The starting design was a helical minibinder of 94 residues, set against a globin-sensor domain-containing protein from Pseudomonas.

Target sequence: MMKTISYYRLLPDSMSEEDVVNEFYELLNEVQDFAILKHDFLEALLELSDRQWHTYRQLRQPLKGQIEKILIDWWDGFDLTFAEGSIVVAAHLGLVELFDFISSRKTTDLSPEVAVEIKKSIAELSDNIADPYNGMSVQRT

Starting binder sequence: SGFWEYALDKAKERFFERASELLSEEEAEDLVERVTRWAEEHFSEGMSREDIEEIAQEFLEEYEARLSPEDAEKLFILIFYAIPSALFYLRLIR

This is the structural model for those sequences.
Amino acid sequence: MMKTISYYRLLPDSMSEEDVVNEFYELLNEVQDFAILKHDFLEALLELSDRQWHTYRQLRQPLKGQIEKILIDWWDGFDLTFAEGSIVVAAHLGLVELFDFISSRKTTDLSPEVAVEIKKSIAELSDNIADPYNGMSVQRT
Amino acid sequence: SGFWEYALDKAKERFFERASELLSEEEAEDLVERVTRWAEEHFSEGMSREDIEEIAQEFLEEYEARLSPEDAEKLFILIFYAIPSALFYLRLIR
Repeated sequence: MMKTISYYRLLPDSMSEEDVVNEFYELLNEVQDFAILKHDFLEALLELSDRQWHTYRQLRQPLKGQIEKILIDWWDGFDLTFAEGSIVVAAHLGLVELFDFISSRKTTDLSPEVAVEIKKSIAELSDNIADPYNGMSVQRT
Repeated sequence: SGFWEYALDKAKERFFERASELLSEEEAEDLVERVTRWAEEHFSEGMSREDIEEIAQEFLEEYEARLSPEDAEKLFILIFYAIPSALFYLRLIR
């Protein structure tokens, strides 16, 4: 059963970790069943990543790695929208392996606009990708 | 535009859509702009959850008199979640 993009957009801003994790697994099942298109998956993932970020908890394995594998498998260096969304998801969820993959792309495998966006993201995120909450903790300054 | 600007624009669109259910479109647009501008001035500062609550209450005060208590609470929640999202993206934009 496929949920609409409107379903994800209407999810509450405040959700339990358990509910967000369940939504991630349901979304991944749609990928496995070939029931969702690449850009619809990305849009749903952006919504869930936002909700996960607002729990102030990171996803655990194996879910984190499963998301990374799908985004890496679907990577197209000429698809700016997908590149932009994947980087946002990586920043929200602390997806270090996805970010390393994106950062290691050869310029010859990228459109000029994607190459520019990757260069910017390396400059802005490479020190902090593993900690999505950098600057939000009372223990940090 | 860059992808940080894309992400921020999407967050602003969502905030606007939800705020315009409680406020006029003109008021919602103004609120989104003012929250964004505030975040642009403060993204480099460390912020606790309690700091964000206090700031969200300050933004709410400008609309509170024209809202039912229920709608004021809904608007507070929207602002409370919008602020940390804006700070997150603006830290990435630098």

All structures and binding changes described here were predicted by computation, not observed in experiments.

The binder leaned on its first and fourth helices. On the first, Phe3 rested against target Glu84, Trp4 lay on target Ile87 and Leu125, and Arg14 and Arg18 formed salt bridges with target Asp13. On the fourth, Tyr81, Pro84, Ser85, Phe88 and Tyr89 covered the patch around target Trp53, His54 and His92. This design served as the reference, on which each mutant was built and judged until a better one replaced it.

The first mutant combined Phe3 to Asn, Arg49 to Glu, Tyr89 to Ala and Arg94 to Asn, and was strongly disfavored by the calculation. No reliable pose emerged. Removing the rings that lay on target Glu84 and His92 may have mattered, but no swap could be singled out.

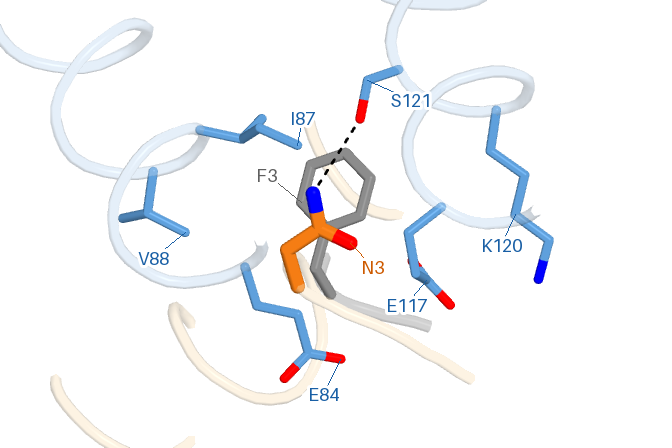
Phe3 to Asn near target Glu84, Ile87 and Val88, with the old side chain gray, the new one orange and target residues blue. These views use one predicted model apiece and draw its polar contacts as dashes; the text follows the consensus of the predictions, so the two can differ.

With Arg18 to Trp, Tyr81 to Gln, Tyr89 to Thr and Arg94 to Asn, computed binding fell sharply. The binder could not be placed with confidence. Arg18 and Tyr81 had both engaged target Asp13, so that region plausibly lost both charge pairing and packing.

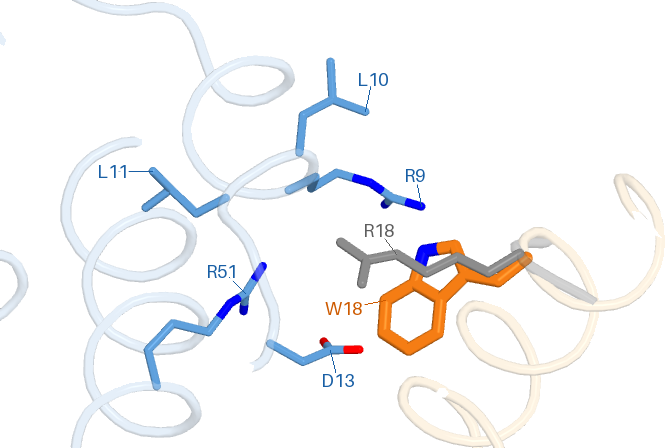
Arg18 to Trp, overlaid on the reference pose, near target Arg9, Leu11 and Asp13.

Arg14 to Gln alone was expected to give a weaker binder. The arginine had bridged target Asp13 and Asp50, and without it the pose became uncertain. A shorter, neutral amide probably served these acids less well.

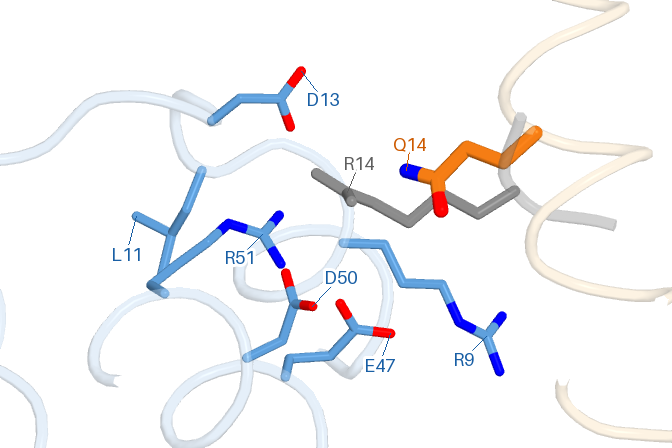
Arg14 to Gln beside target Asp13, Asp50 and Arg51.

Glu17 to Gln left computed binding about level. The salt bridge to target Arg9 disappeared with nothing in its place, suggesting that it had contributed little, as often happens when water competes for an ion pair.

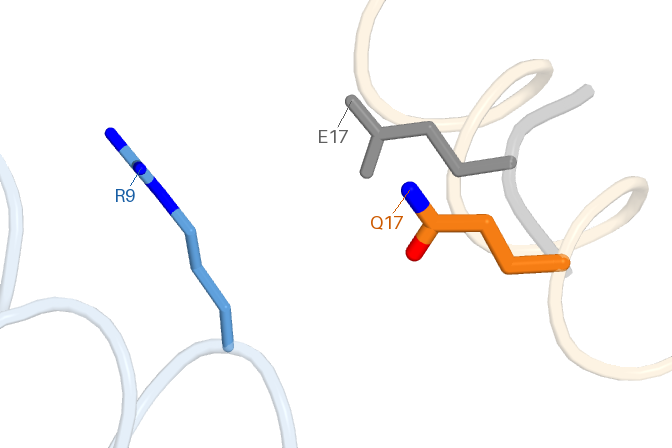
Glu17 to Gln beside target Arg9.

The calculation heavily disfavored a mutant carrying Glu17 to Met, Arg49 to Lys, Tyr81 to Arg and Ser85 to Ala. Tyr81 and Ser85 had both held target His54, and alanine lacks serine's hydrogen-bonding hydroxyl. Without a dependable pose, however, the cause stayed open.

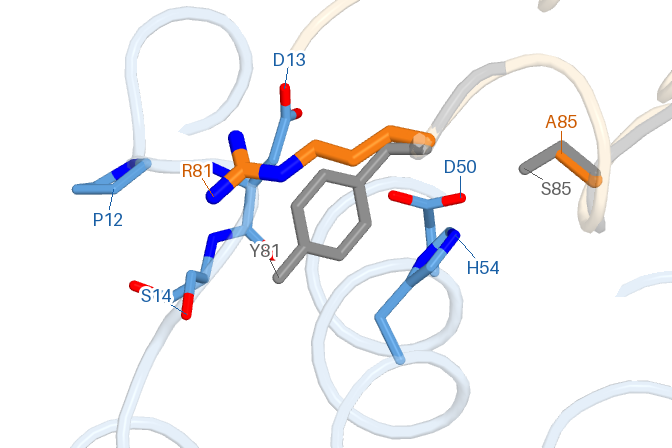
Tyr81 to Arg and Ser85 to Ala, overlaid on the reference pose, near target Asp13, Asp50 and His54.

Phe88 to Trp lowered computed binding. Phenylalanine had fitted among target Trp53, Ala91 and His92, whereas the mutant found no convincing placement. The larger ring was perhaps the wrong shape for that space.

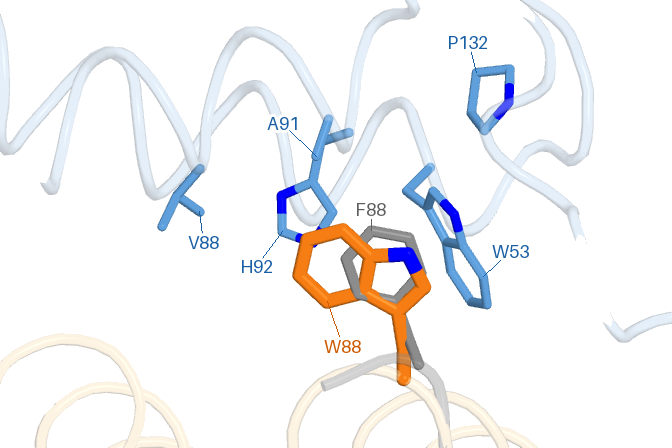
Phe88 to Trp among target Trp53, Ala91 and His92.

Phe3 to Met was strongly favored by the calculation and became the reference. Where the ring had rested only on target Glu84, methionine also reached Ile87 and Val88, its flexible chain presumably following this nonpolar surface more closely. Binder Trp4 gained packing on target Ala91, while binder Arg14 traded its bridge to target Asp50 for hydrogen bonds to the backbone of target Arg9 and Leu11.

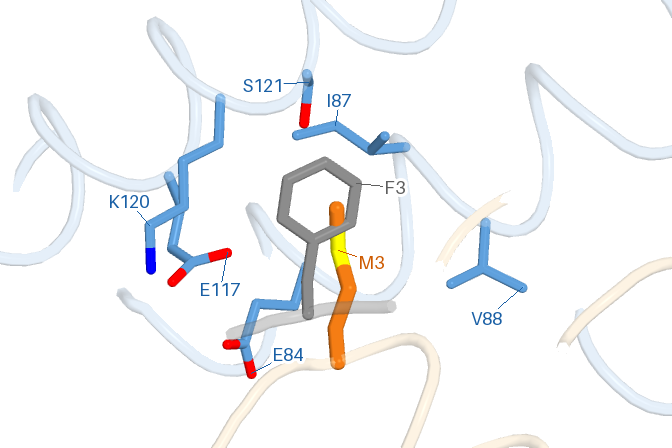
Phe3 to Met beside target Glu84, Ile87 and Val88.

On this Met3 background, Ile77 to Glu was expected to bind more weakly. Isoleucine had made no lasting contact, and glutamate only grazed target Ser14. Although binder Tyr81 gained a hydrogen bond to that serine, extra negative charge near target Asp13 may have been unwelcome.

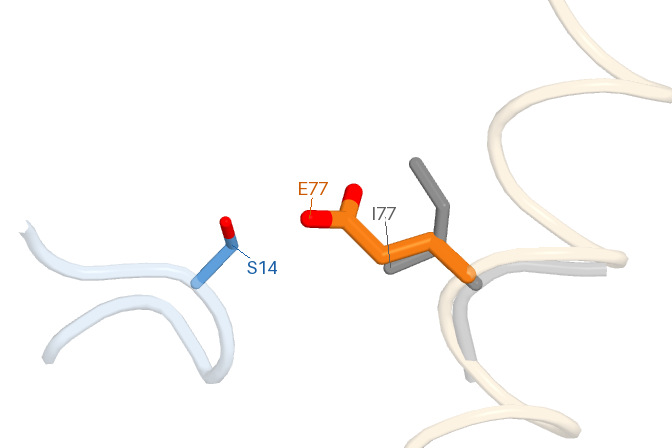
Ile77 to Glu near target Ser14.

Ser85 to Leu, Tyr89 to Thr, Arg91 to Asn and Arg94 to Tyr together sent computed binding far down. The binder adopted a different pose, with Leu85 against target Trp53. The hydrogen bonds from positions 85 and 89 to target His54 and His92 were gone, and the new packing apparently could not compensate.

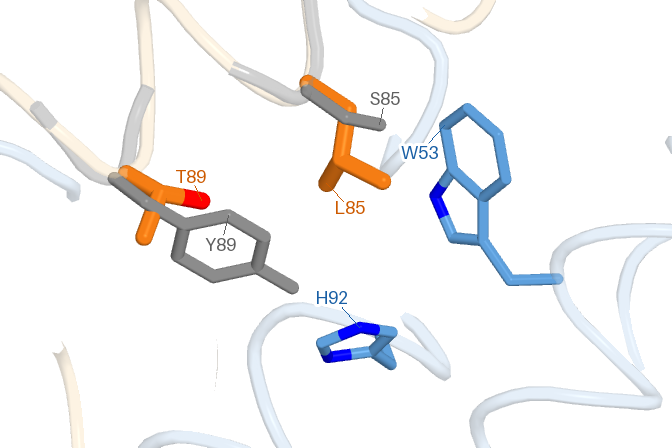
Ser85 to Leu and Tyr89 to Thr near target Trp53 and His92, with the old binder overlaid on the new pose.

Asp51 to Leu was disfavored by the calculation. Neither side chain at this third-helix position touched the target consistently, so the contacts did not explain the result.

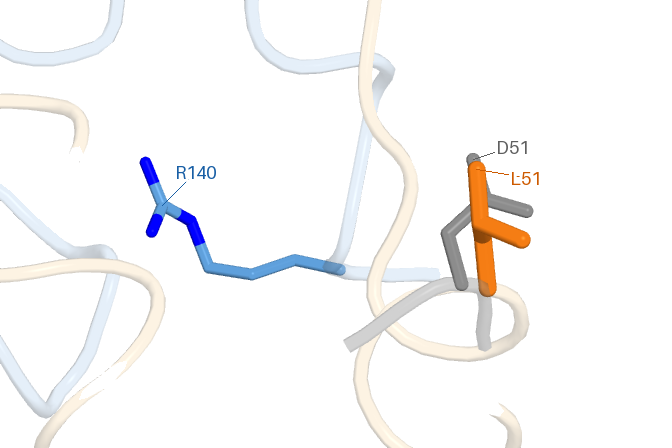
Asp51 to Leu, shown with target Arg140.

Tyr81 to Arg, now on its own, raised computed binding and joined Met3 in the reference. Arginine kept the packing on target Asp13 and His54, though not Ser14, and added a salt bridge to target Asp50 and a hydrogen bond to the Asp13 backbone. These gains seemingly outweighed the like charge of target Arg51 nearby. The swap's earlier showing, in a group and on another background, had been a poor guide to its own effect.

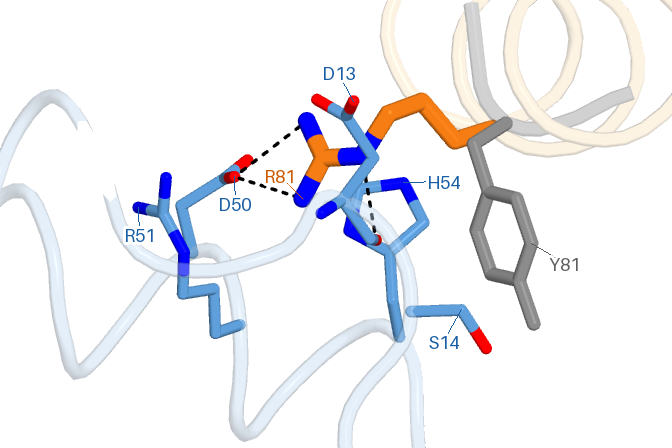
Tyr81 to Arg among target Asp13, Asp50, Arg51 and His54.

A mutant with Trp4 to Tyr, Arg18 to Asn, Ser48 to Thr and Ile52 to Trp was expected to be a much weaker binder. Tyr4 lacked tryptophan's hydrogen bond to target Glu124 and its packing on target Ala91, while Asn18 offered target Asp13 a hydrogen bond instead of a salt bridge. The pose shifted, and Trp52 settling on target Met136 and Ser137 evidently did not make up the difference.

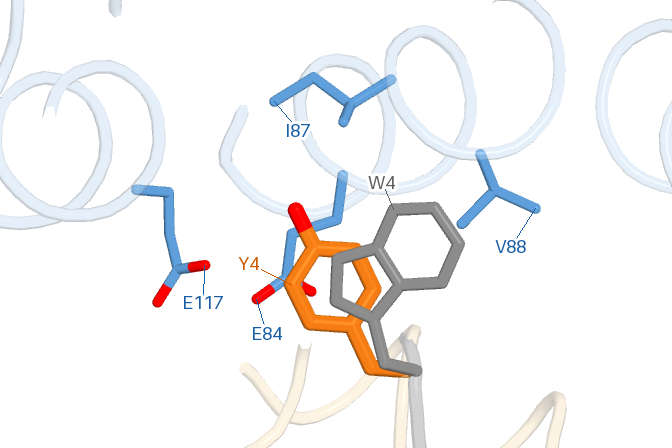
Trp4 to Tyr near target Glu84 and Val88, with the old binder overlaid on the new pose.

Combining Arg14 to Gln, Ile77 to Phe, Phe88 to Gln and Tyr89 to Ile cut computed binding steeply. Positions 14 and 89 let go of the target, and Gln88 hydrogen-bonded to target His92 but no longer packed against it or Ala91. Phe77 did reach target Ser14, probably a small return for those losses.

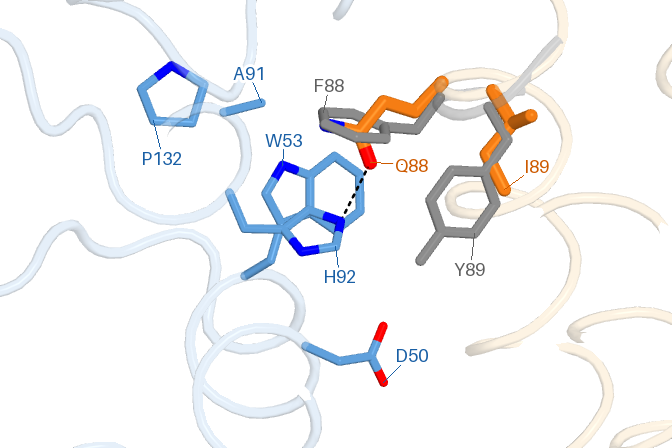
Phe88 to Gln and Tyr89 to Ile near target Trp53, Ala91 and His92.

Phe88 to Met was strongly disfavored by the calculation. In a shifted pose, the side chain left target Trp53, Ala91 and His92 for Leu125 and Met136. Together with the tryptophan result, this suggested that the site needed the size and flat shape of a phenyl ring as well as its nonpolar character.

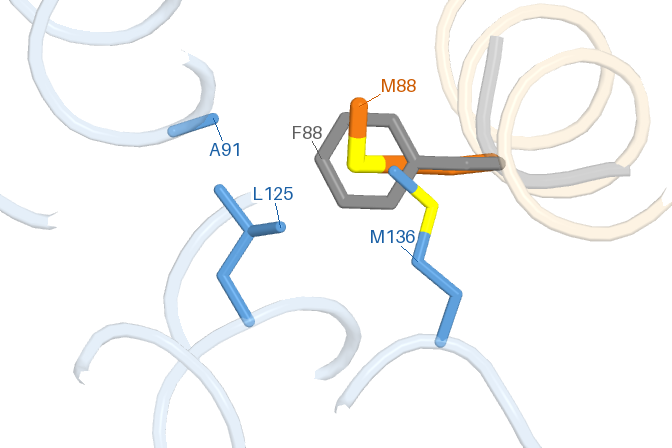
Phe88 to Met near target Ala91, Leu125 and Met136, with the old binder overlaid on the new pose.

Met3 to Phe, restoring the starting residue, brought computed binding down a long way. The ring touched target Glu84 and Val88 but missed Ile87 and Glu117. Binder Ser1, Trp4 and Tyr89 also lost contacts, as though the rigid ring kept the binder from seating fully.

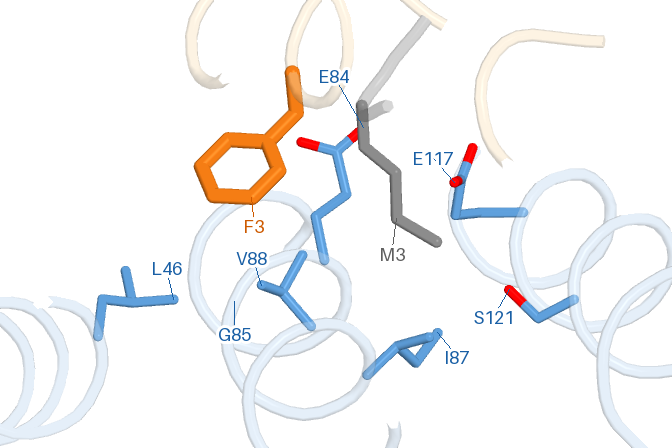
Met3 to Phe beside target Glu84, Ile87, Val88 and Glu117.

The calculation was essentially indifferent to Lys10 to Met. Lysine had paired with target Glu43 in the starting design but only brushed it in the reference, so there was probably little to lose when methionine made no contact.

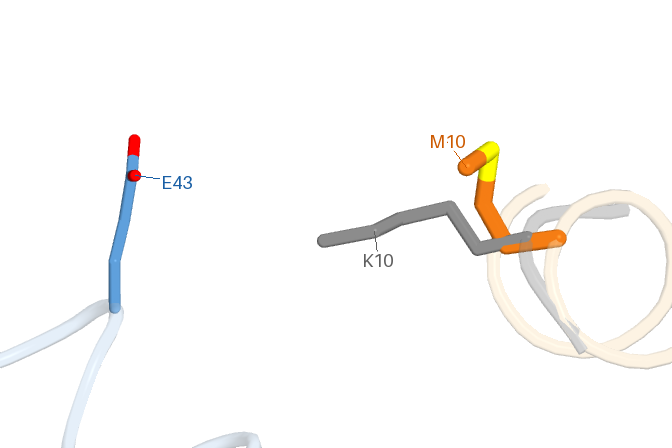
Lys10 to Met near target Glu43.

Glu45 to Asp, Ser48 to Asp, Leu78 to Ile and Pro84 to Gln were together expected to give a far weaker binder. Proline had rested on target Trp53, whereas glutamine turned to target Tyr56, Met136 and the Tyr133 backbone in a shifted pose. Position 78 lost target Asp13, and binder Arg81 lost its bridge to target Asp50. Any of these changes could have contributed.

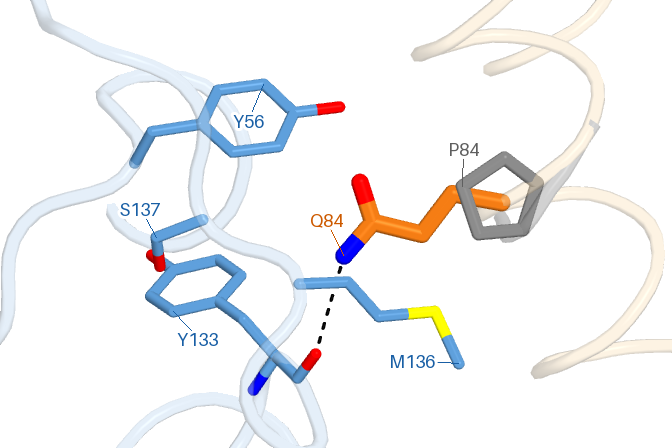
Pro84 to Gln near target Tyr56, Tyr133 and Met136, with the old binder overlaid on the new pose.

A mutant with Gly2 to Glu, Met3 to Ile, Met47 to Leu and Arg91 to Lys was favored by the calculation, and all four swaps entered the reference. Ile3 kept methionine's packing on target Glu84, Ile87 and Glu117, though not Val88, while position 2 remained out of contact. Lys91 still lay on target Gly135 but lacked arginine's hydrogen bond. Where Met47 had only skimmed the target, the backbone of binder Gly46 and Leu47 now hydrogen-bonded to target Ser137, and binder Trp4 gained packing on target Leu125. The loop pairing may have helped, but no swap was isolated.

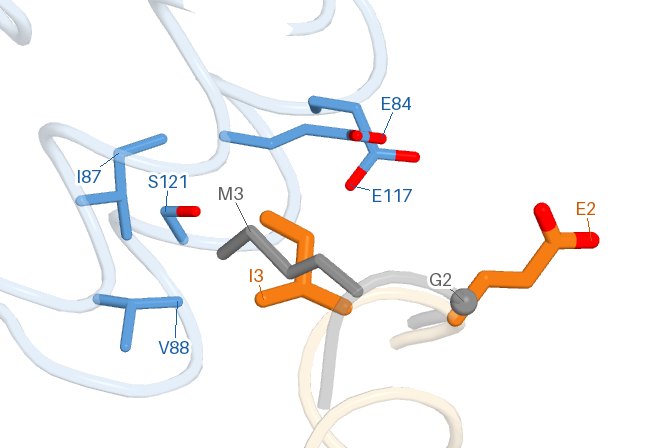
Met3 to Ile and Gly2 to Glu near target Glu84, Ile87 and Glu117.

Arg49 to Lys left computed binding roughly unchanged and was not kept. Either long, basic side chain lay against target Tyr56. Contacts of binder Trp4 with target Leu125 and binder Ile77 with target Ser14 lapsed at no evident cost.

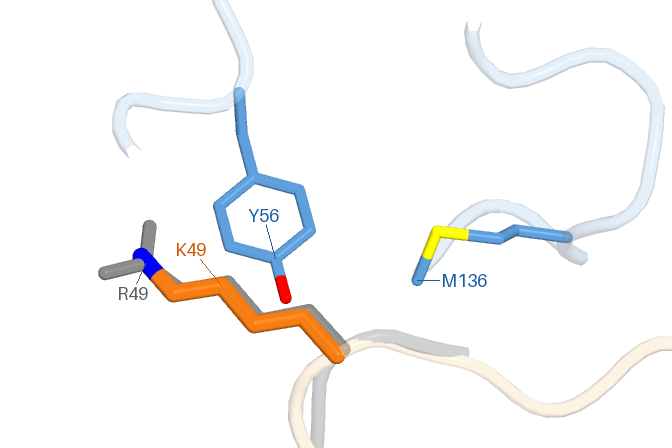
Arg49 to Lys near target Tyr56 and Met136.

The best design overall differed from the start by Gly2 to Glu, Phe3 to Ile, Met47 to Leu, Tyr81 to Arg and Arg91 to Lys. It had a confidently modelled interface and was expected to be a much stronger binder than the start.

Its sequence: SEIWEYALDKAKERFFERASELLSEEEAEDLVERVTRWAEEHFSEGLSREDIEEIAQEFLEEYEARLSPEDAEKLFILIFRAIPSALFYLKLIR

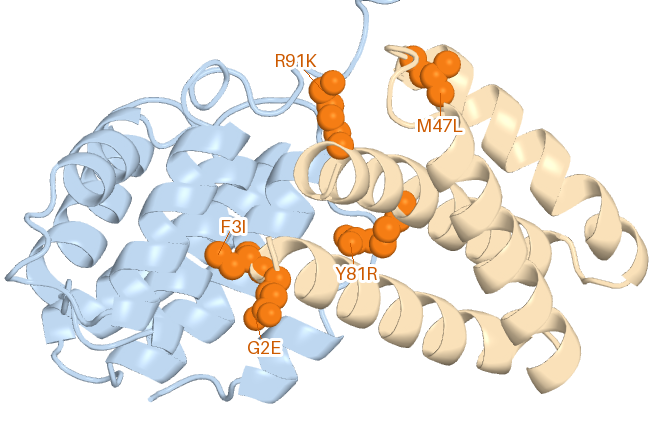
The final complex, with the target pale blue, the binder pale orange and side chains that differ from the start as orange spheres.

Against this target, the predictions favored an aliphatic side chain, methionine or isoleucine, at binder position 3 to reach target Ile87, beside a Trp4 that hydrogen-bonded to target Glu124. They favored arginines at binder positions 14 and 81, facing target Asp13 and Asp50, and phenylalanine at position 88, among target Trp53, Ala91 and His92. The best design also held Arg18, Pro84, Ser85 and Tyr89 and paired its loop backbone with target Ser137, although the evidence for these, as for Trp4, came only from combined swaps. Binder positions 10, 17 and 49 tolerated the single swaps tried. The predictions argued against phenylalanine at position 3, glutamine at 14, leucine at 51, glutamate at 77, and tryptophan or methionine at 88.